# Design review: a nanobody against a polyketide cyclase/dehydrase/lipid transport protein

Target, polyketide cyclase/dehydrase/lipid transport protein: MTEQDFALRYDRWFLPFSVPLGLGPRRARIRLAAGALEVRMGWAFRARIPLDAIRTAAPAPGRVTGWGVHGFAGDWLVNGSARGLVRLEVDPAASARMMGIPVPLRRLRLSVTDPAAFVAAVRSVA

Starting nanobody, numbered sequentially rather than by an antibody scheme: QVQLVESGGGLVQAGGSLRLSCAASRRTSSFAIMAWFRQAPGKEREFVAKIRIAFDYATYGDSVKGRFTISRDNAEYLVYLQMDSLKPEDTAVYYCAAREPSYYTGPDAPYDYWGQGTQVTVSS

Folding the sequences together gives this model.
Amino acid sequence: MTEQDFALRYDRWFLPFSVPLGLGPRRARIRLAAGALEVRMGWAFRARIPLDAIRTAAPAPGRVTGWGVHGFAGDWLVNGSARGLVRLEVDPAASARMMGIPVPLRRLRLSVTDPAAFVAAVRSVA
Amino acid sequence: QVQLVESGGGLVQAGGSLRLSCAASRRTSSFAIMAWFRQAPGKEREFVAKIRIAFDYATYGDSVKGRFTISRDNAEYLVYLQMDSLKPEDTAVYYCAAREPSYYTGPDAPYDYWGQGTQVTVSS
Repeated sequence: MTEQDFALRYDRWFLPFSVPLGLGPRRARIRLAAGALEVRMGWAFRARIPLDAIRTAAPAPGRVTGWGVHGFAGDWLVNGSARGLVRLEVDPAASARMMGIPVPLRRLRLSVTDPAAFVAAVRSVA
Repeated sequence: QVQLVESGGGLVQAGGSLRLSCAASRRTSSFAIMAWFRQAPGKEREFVAKIRIAFDYATYGDSVKGRFTISRDNAEYLVYLQMDSLKPEDTAVYYCAAREPSYYTGPDAPYDYWGQGTQVTVSS
């Protein structure tokens, strides 16, 4: 089985704050594997999204409500940057943890260093 | 246009084996997913097996898990369905299907290309 890793995008101003907060690149993961897409941002967010649950994947440029992890009601933004945004729609809802608390995941926006490559990869396997 | 042509169907006794082939007019690496479906008379089309081409990773329907194996050849123009321990309820027309990388994904997303089907009949 083959895995593909993608990098969460961090704005230069945010990067030095992200590390002491425990949200930096070394504790972040976007991994596409045969069974699932795995997403992690430090202690604040973890999700495992079955590939069969991914319904759309697309670039989603637009404004963000903040940096880090934000959301409610199944709609989550996990970003280190306002750029490189992609959106996934997930049905049935996937299992995620926000600050350790189980939450549903129905829509996910991520900041990715190479959003075109990420979207193409997800579309090739989901 | 892409064409998919199934072959290898026929009549086989229960407990027997059969291998279906799907020949694609384009390299299989150009698709996201290739799959087998089947349809018995009076029933809805049923998912049998799929292979995620990029990972070479197979997924199976519950009724065939453990008995059927999907694979593809090294030349990248053929997808196979190895059917072992066949039962009369496996009797159906088997269809090969393929899907390009696309905006819509998941098990309900439409397949872009379909073959004409090949009849498999399992006698008791």

All structures and binding outcomes described here were computed predictions, not measurements.

## 1. K50F/R52K

In the binder's CDR2, Lys50 and Arg52 both formed salt bridges with target Asp52. Arg52 also lay against target Leu51 and hydrogen-bonded to the backbone of target Val125. Predicted binding was greatly reduced, leaving the starting design as the current lead. The variant could not be placed reliably on the target. Phenylalanine cannot pair with a carboxylate, and lysine has less reach than arginine, so either change may have been responsible.

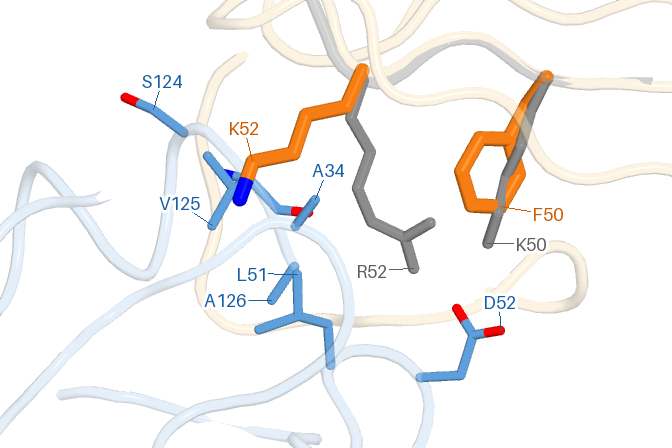
K50F/R52K laid onto the earlier pose, with old side chains in gray, new ones in orange, and target residues including Leu51, Asp52 and Val125 in blue. Throughout, dashed lines are the polar contacts of just the one model drawn; some don't hold up in repeat predictions, and the text doesn't count them.

## 2. Y57N/Y103W

Binder Tyr57 in CDR2 rested on target Ala34, while Tyr103 in CDR3 covered target Thr56, Ala58 and Arg123. The pair was predicted to be damaging and was dropped. The nanobody docked differently, with Asn57 hydrogen-bonding to the backbone of target Arg123 and Ser124, and Trp103 only grazing target Arg48 and Pro50. One or both tyrosines probably helped set the original orientation.

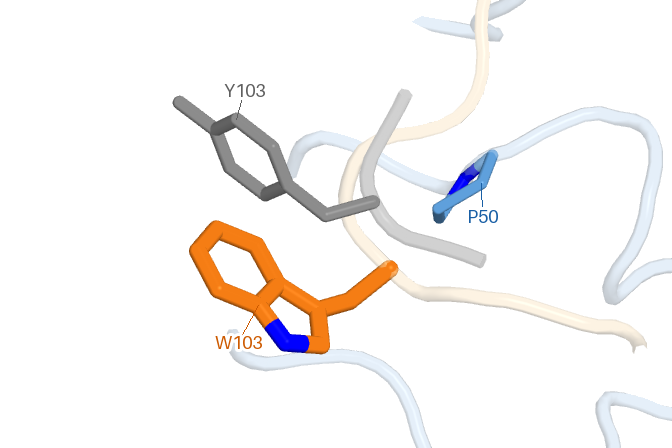
Y103W near target Pro50, with the old binder laid onto the new pose.

## 3. R52G

This change removed the binder side chain that reached target Leu51, Asp52 and Val125. Predicted binding was reduced, so arginine stayed. Gly52 made no lasting contact, and the surrounding interface shifted. Binder Phe55, for example, traded target Ala33 and Ala34 for Gln4, and binder Tyr103 gained a backbone hydrogen bond with target Ala57. Such adjustments apparently did not make up for the arginine's salt bridge, hydrogen bond and packing.

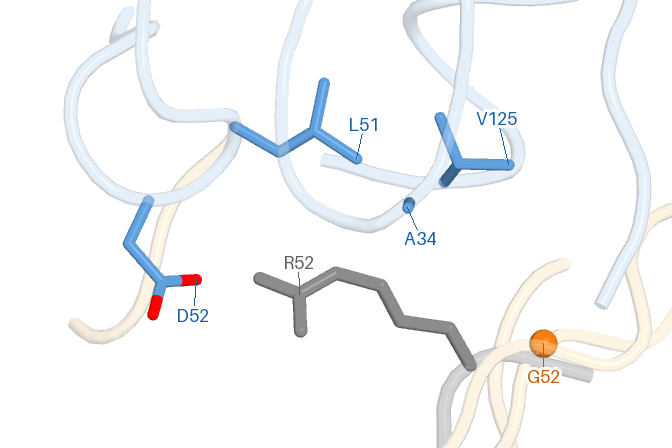
R52G beside target Ala34, Leu51, Asp52 and Val125.

## 4. F55H/Y104D

Phe55 in CDR2 sat on a largely nonpolar patch of target Thr2, Leu32, Ala33, Ala34 and Val125. Tyr104 in CDR3 leaned on target Thr56. Together the changes were predicted to be severely damaging and were not kept. No dependable model of the complex emerged. Both made a packing residue more polar, which plausibly raised the cost of burying it, but their effects could not be separated.

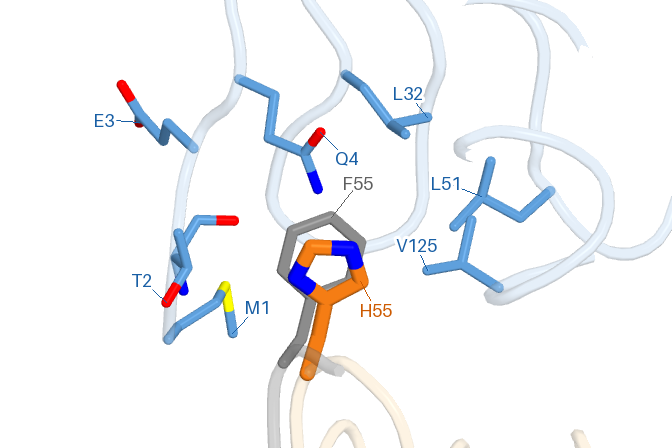
F55H among target residues including Thr2, Leu32, Leu51 and Val125.

## 5. F31I/F55L

Phe31 in CDR1 had no persistent contact with the target, whereas binder Phe55 occupied the patch around target Leu32 and Val125. Predicted binding was improved, and this variant became the current lead. Ile31 likewise stayed off the target, and Leu55 retained only the Val125 contact. Nearby, binder Arg52 gained packing against target Val125, and binder Tyr57 against target Gly35. The smaller, still hydrophobic leucine may have let its neighbors settle closer, although an indirect contribution from Ile31 could not be excluded.

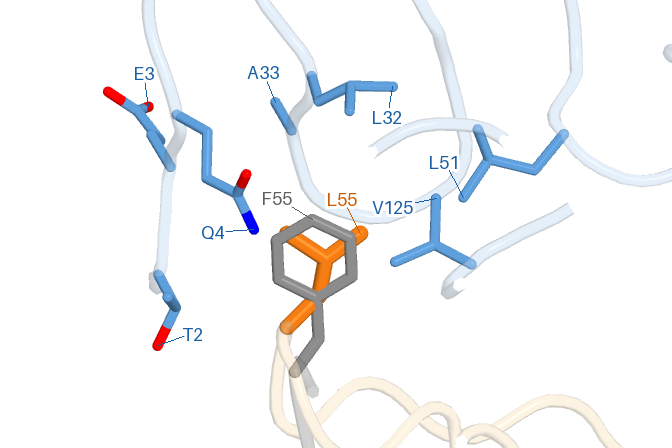
F55L with target residues including Thr2, Leu32, Ala33 and Val125.

## 6. R99S/P107W

In the current lead's CDR3, Arg99 brushed target Arg123 and Ala126, and Pro107 lay against target Asp52 and Arg55. A large reduction in predicted binding ruled the pair out. The binding mode was left uncertain. Tryptophan may have been too bulky for the proline's place, or serine too short to reach the target's C-terminal end.

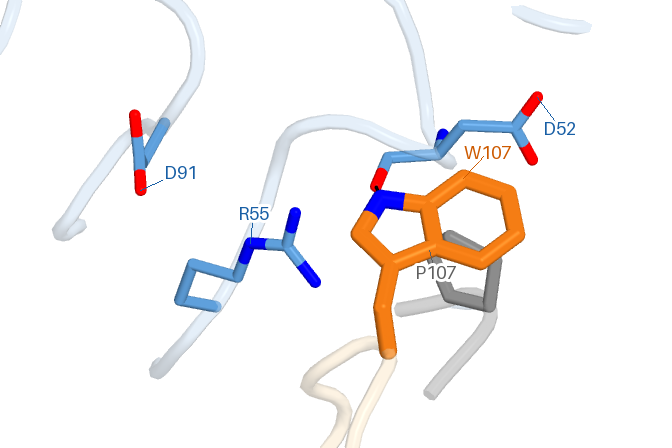
P107W near target Asp52, Arg55 and Asp91.

## 7. R52L

Binder Arg52 now packed against target Leu51 and Val125, alongside its salt bridge to target Asp52 and its hydrogen bond to the Val125 backbone. Leucine was predicted to be highly damaging, and the current lead stood. Of those interactions, only packing on Val125 survived, though binder Tyr103 gained a backbone bond with target Ala57. Taken with the glycine result, this suggested that the site depended on arginine's charge and hydrogen bonding, which hydrophobic bulk could not replace.

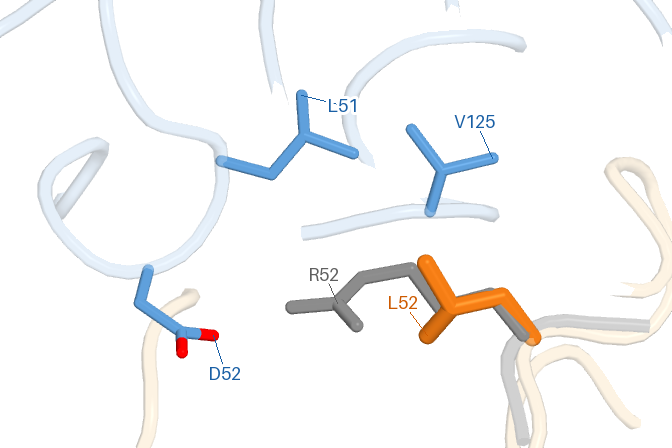
R52L facing target Leu51, Asp52 and Val125.

## 8. R52Q/D108E

This trial replaced binder Arg52, the partner of target Leu51, Asp52 and Val125, and lengthened Asp108 in CDR3, which lightly contacted target Arg55. Predicted binding was sharply reduced, and neither change was retained. Gln52 preserved the hydrogen bond to the Val125 backbone but lost the salt bridge and packing, while Glu108 remained marginal to Arg55. Losing arginine was the likelier cause, given the single changes at that position.

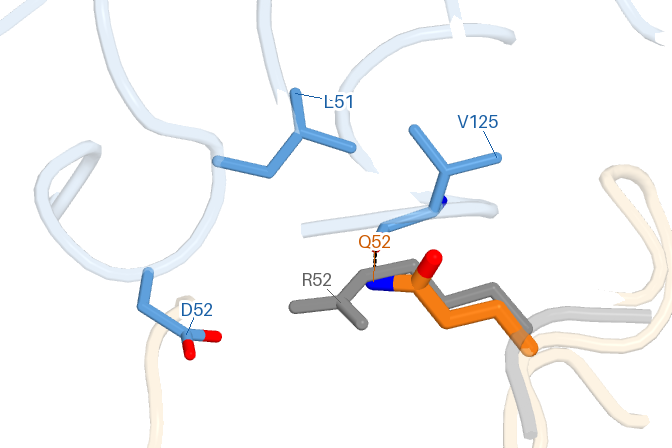
R52Q alongside target Leu51, Asp52 and Val125.

## 9. T28I

Thr28 in CDR1 had no regular partner on the target. With isoleucine, predicted binding was essentially unchanged, and the current lead kept threonine. Ile28 found no partner either, and binder Pro107 lost its packing on target Arg55 at no evident cost. The position probably lay too far from the target to matter much.

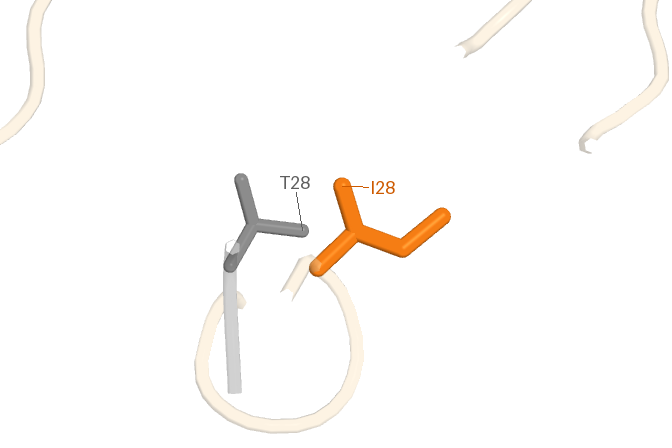
T28I, with no target residue close enough to be drawn.

## 10. Y57F/P101F

Binder Tyr57 lay over target Ala34 and Gly35, and Pro101 in CDR3 fitted against Arg123 and Ser124 in the target's C-terminal helix. The combination was predicted to be very damaging and was discarded. It yielded no trustworthy docked structure. Exchanging a compact, rigid proline for phenylalanine could have distorted the loop or crowded the helix, but loss of the tyrosine hydroxyl may also have counted.

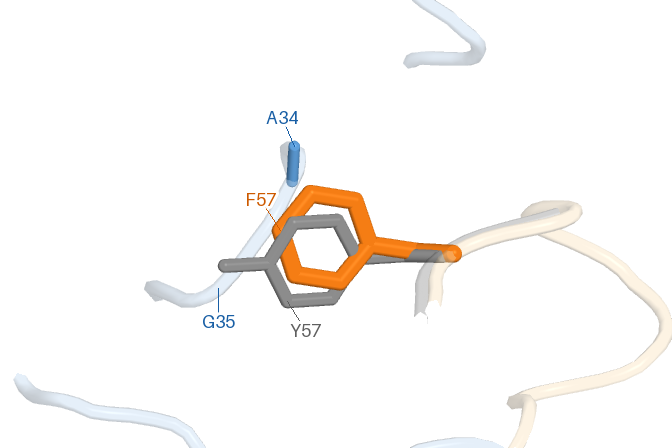
Y57F laid onto the earlier pose, beside target Ala34 and Gly35.

## 11. Y103I

Binder Tyr103 rested on Thr56 and Ala58 along a target strand. Isoleucine greatly reduced predicted binding and was not adopted. Ile103 contacted target Ala58 and Arg123 and made a backbone hydrogen bond with target Ala57. However, it no longer covered Thr56, and binder Thr105 lost its side-chain hydrogen bond to the backbone of target Arg55. The flat ring may have seated CDR3 along this strand better than a branched side chain did.

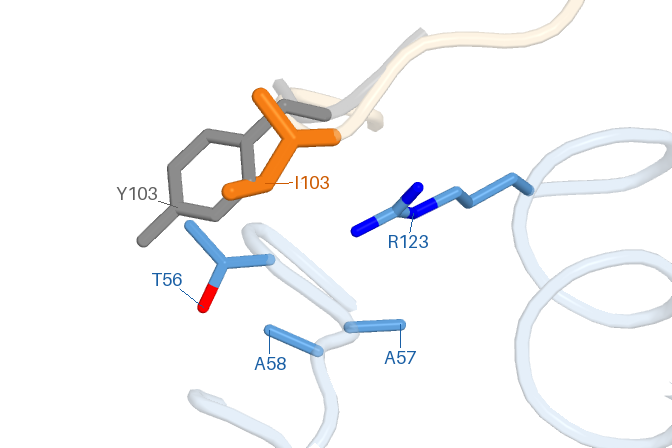
Y103I with target Thr56, Ala57, Ala58 and Arg123.

## 12. S102L/D108T

Both CDR3 residues made only glancing contacts, Ser102 with target Arg123 and Asp108 with target Arg55. Predicted binding was much reduced, so the current lead was retained. Leu102 packed against target Ile54, Arg123 and Ala126 and formed a backbone bond with Arg123, while Thr108 lost touch with the target. Binder Tyr103 and Tyr104 both left target Thr56, with Tyr104 moving to target Ala58 and Arg123, and binder Arg52 lost its packing on target Val125. Leucine may have gained its contacts by displacing more useful ones, though removing the charge near Arg55 was another possible cause.

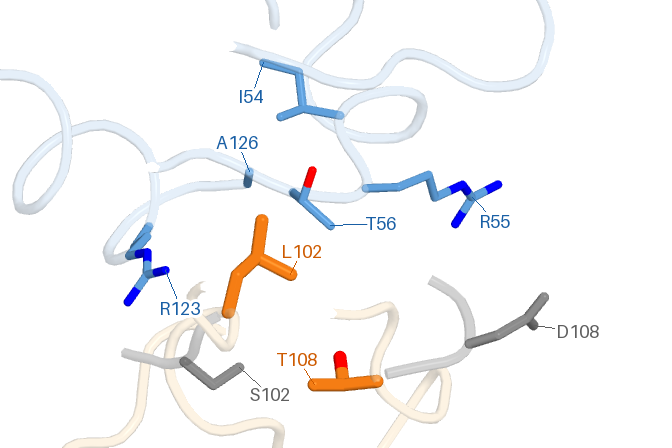
S102L/D108T with target Ile54, Arg55, Thr56, Arg123 and Ala126.

## 13. S102Q

Binder Ser102, just within reach of target Arg123, was exchanged for a longer polar residue. The change was predicted to be advantageous and joined F31I/F55L in the current lead. Gln102 still only skimmed Arg123. Binder Gly106 lost its backbone bond with target Ile54, and binder Pro107 its packing on target Arg55. These contacts did not explain the gain.

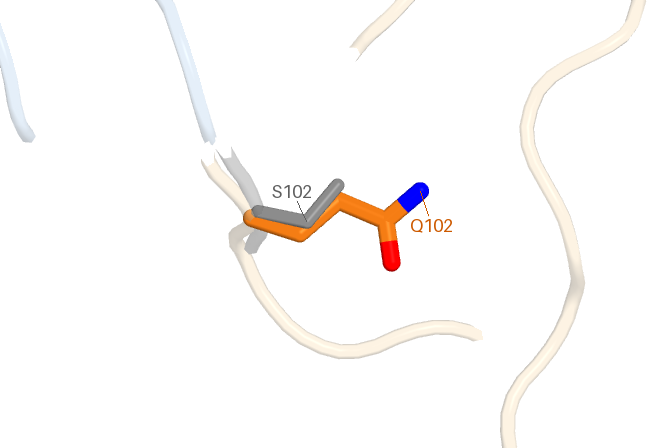
S102Q, with no target residue near enough to be shown.

## 14. P107A

Binder Pro107 at this stage packed only against target Asp52. Alanine improved predicted binding and was carried into the current lead. Ala107 kept that packing and added a backbone-to-backbone hydrogen bond with Asp52. The bond between binder Gly106 and target Ile54 returned, and binder Leu55 reached target Leu32. Proline has no amide hydrogen to donate, so alanine probably helped by supplying one while remaining small.

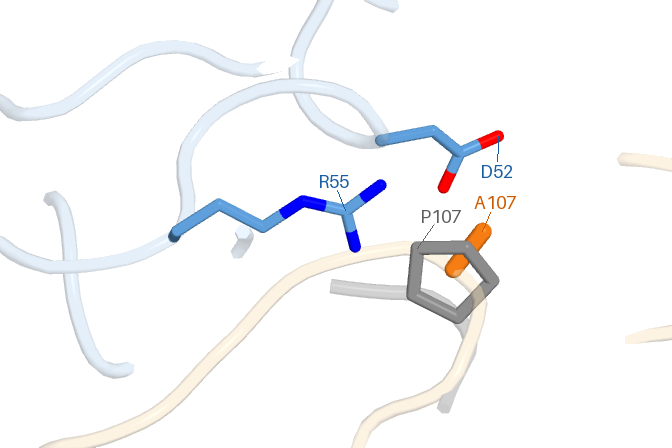
P107A next to target Asp52 and Arg55.

## 15. R99K

In the current lead, Arg99 hydrogen-bonded to the backbone of target Arg123 and Ala126. Lysine was predicted to be strongly damaging, and arginine was kept. Lys99 held no stable contact with the target. Since the charge was conserved, the site seemed to need the length and spread of hydrogen-bond donors that arginine provides.

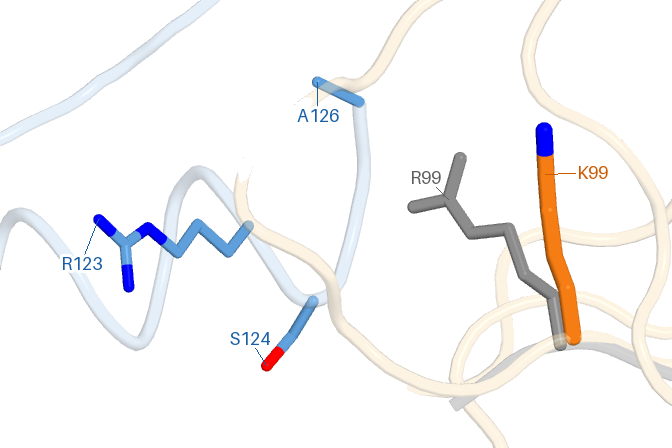
R99K near target Arg123, Ser124 and Ala126.

## 16. Q102W

Binder Gln102 had only a faint contact with target Arg123. With tryptophan there, predicted binding was greatly reduced, and the change was set aside. The complex could not be modelled with confidence. Like leucine in trial 12, a hydrophobic residue here may have disturbed the seating of CDR3, although there were no reliable contacts to confirm this.

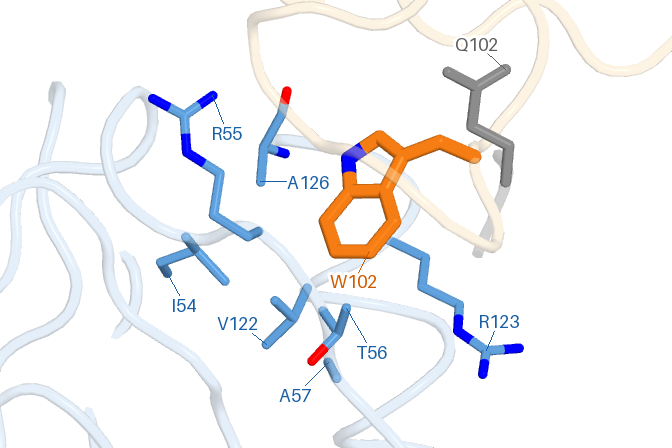
Q102W with target residues including Ile54, Thr56, Arg123 and Ala126.

## 17. T105L

Thr105 in CDR3 hydrogen-bonded through its side chain to the backbone of target Ile54 and Arg55. It also made a main-chain bond with Arg55 and touched target Ala126. Leucine was predicted to be tolerated, with no clear gain, so threonine stayed. Leu105 kept the main-chain bond and packed against target Ile54, Arg55, Thr56, Arg123 and Ala126. Broader packing apparently offset the loss of the hydroxyl.

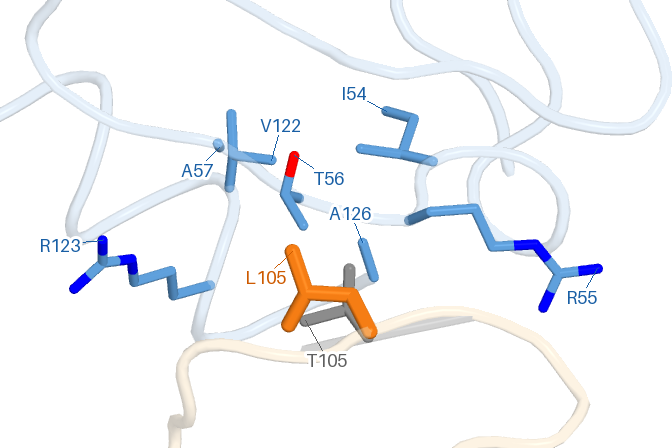
T105L among target residues including Ile54, Arg55, Thr56, Arg123 and Ala126.

## The best design

The best design carried F31I/F55L/S102Q/P107A. Its predicted binding was greatly improved over the start, and its interface was modelled with confidence.

Final sequence: QVQLVESGGGLVQAGGSLRLSCAASRRTSSIAIMAWFRQAPGKEREFVAKIRIALDYATYGDSVKGRFTISRDNAEYLVYLQMDSLKPEDTAVYYCAAREPQYYTGADAPYDYWGQGTQVTVSS

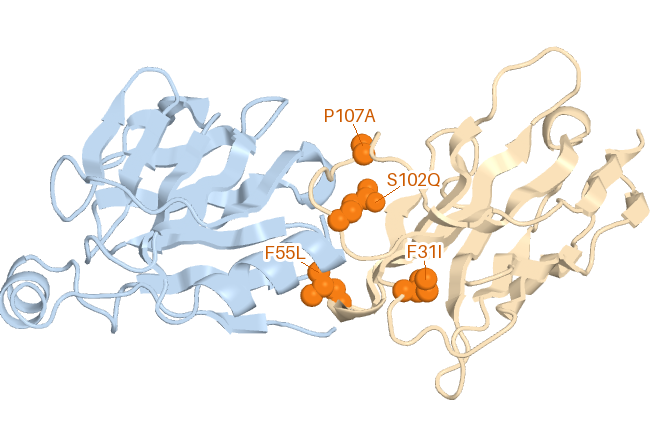
The final complex, with the target in pale blue, the binder in pale orange and the side chains of F31I/F55L/S102Q/P107A as orange spheres.

## What this target wants from a binder

The predictions favored two binder arginines: Arg52, which joined Lys50 in pairing with target Asp52, and Arg99, which bonded to the target's C-terminal backbone. Neutral replacements for the first reduced predicted binding, as did even lysine for the second.

In CDR3, they favored Tyr103 over target Thr56 and backbone hydrogen bonds from binder residues 105 to 107 to target Asp52, Ile54, Arg55 and Ala126. Binder position 107 did best with a small residue bearing a free backbone NH, position 105 accepted threonine or leucine, and position 102 preferred polar glutamine. On the evidence of paired changes only, the predictions also favored hydrophobic Leu55 against target Leu32 and Val125, and keeping binder Tyr57, Pro101 and Tyr104.

They argued against bulky hydrophobic residues at binder position 102 and, less certainly, at 101 and 107. Extra contacts alone were a poor guide to predicted binding, which tended to fare best when the arginine anchors and the seating of CDR3 were preserved.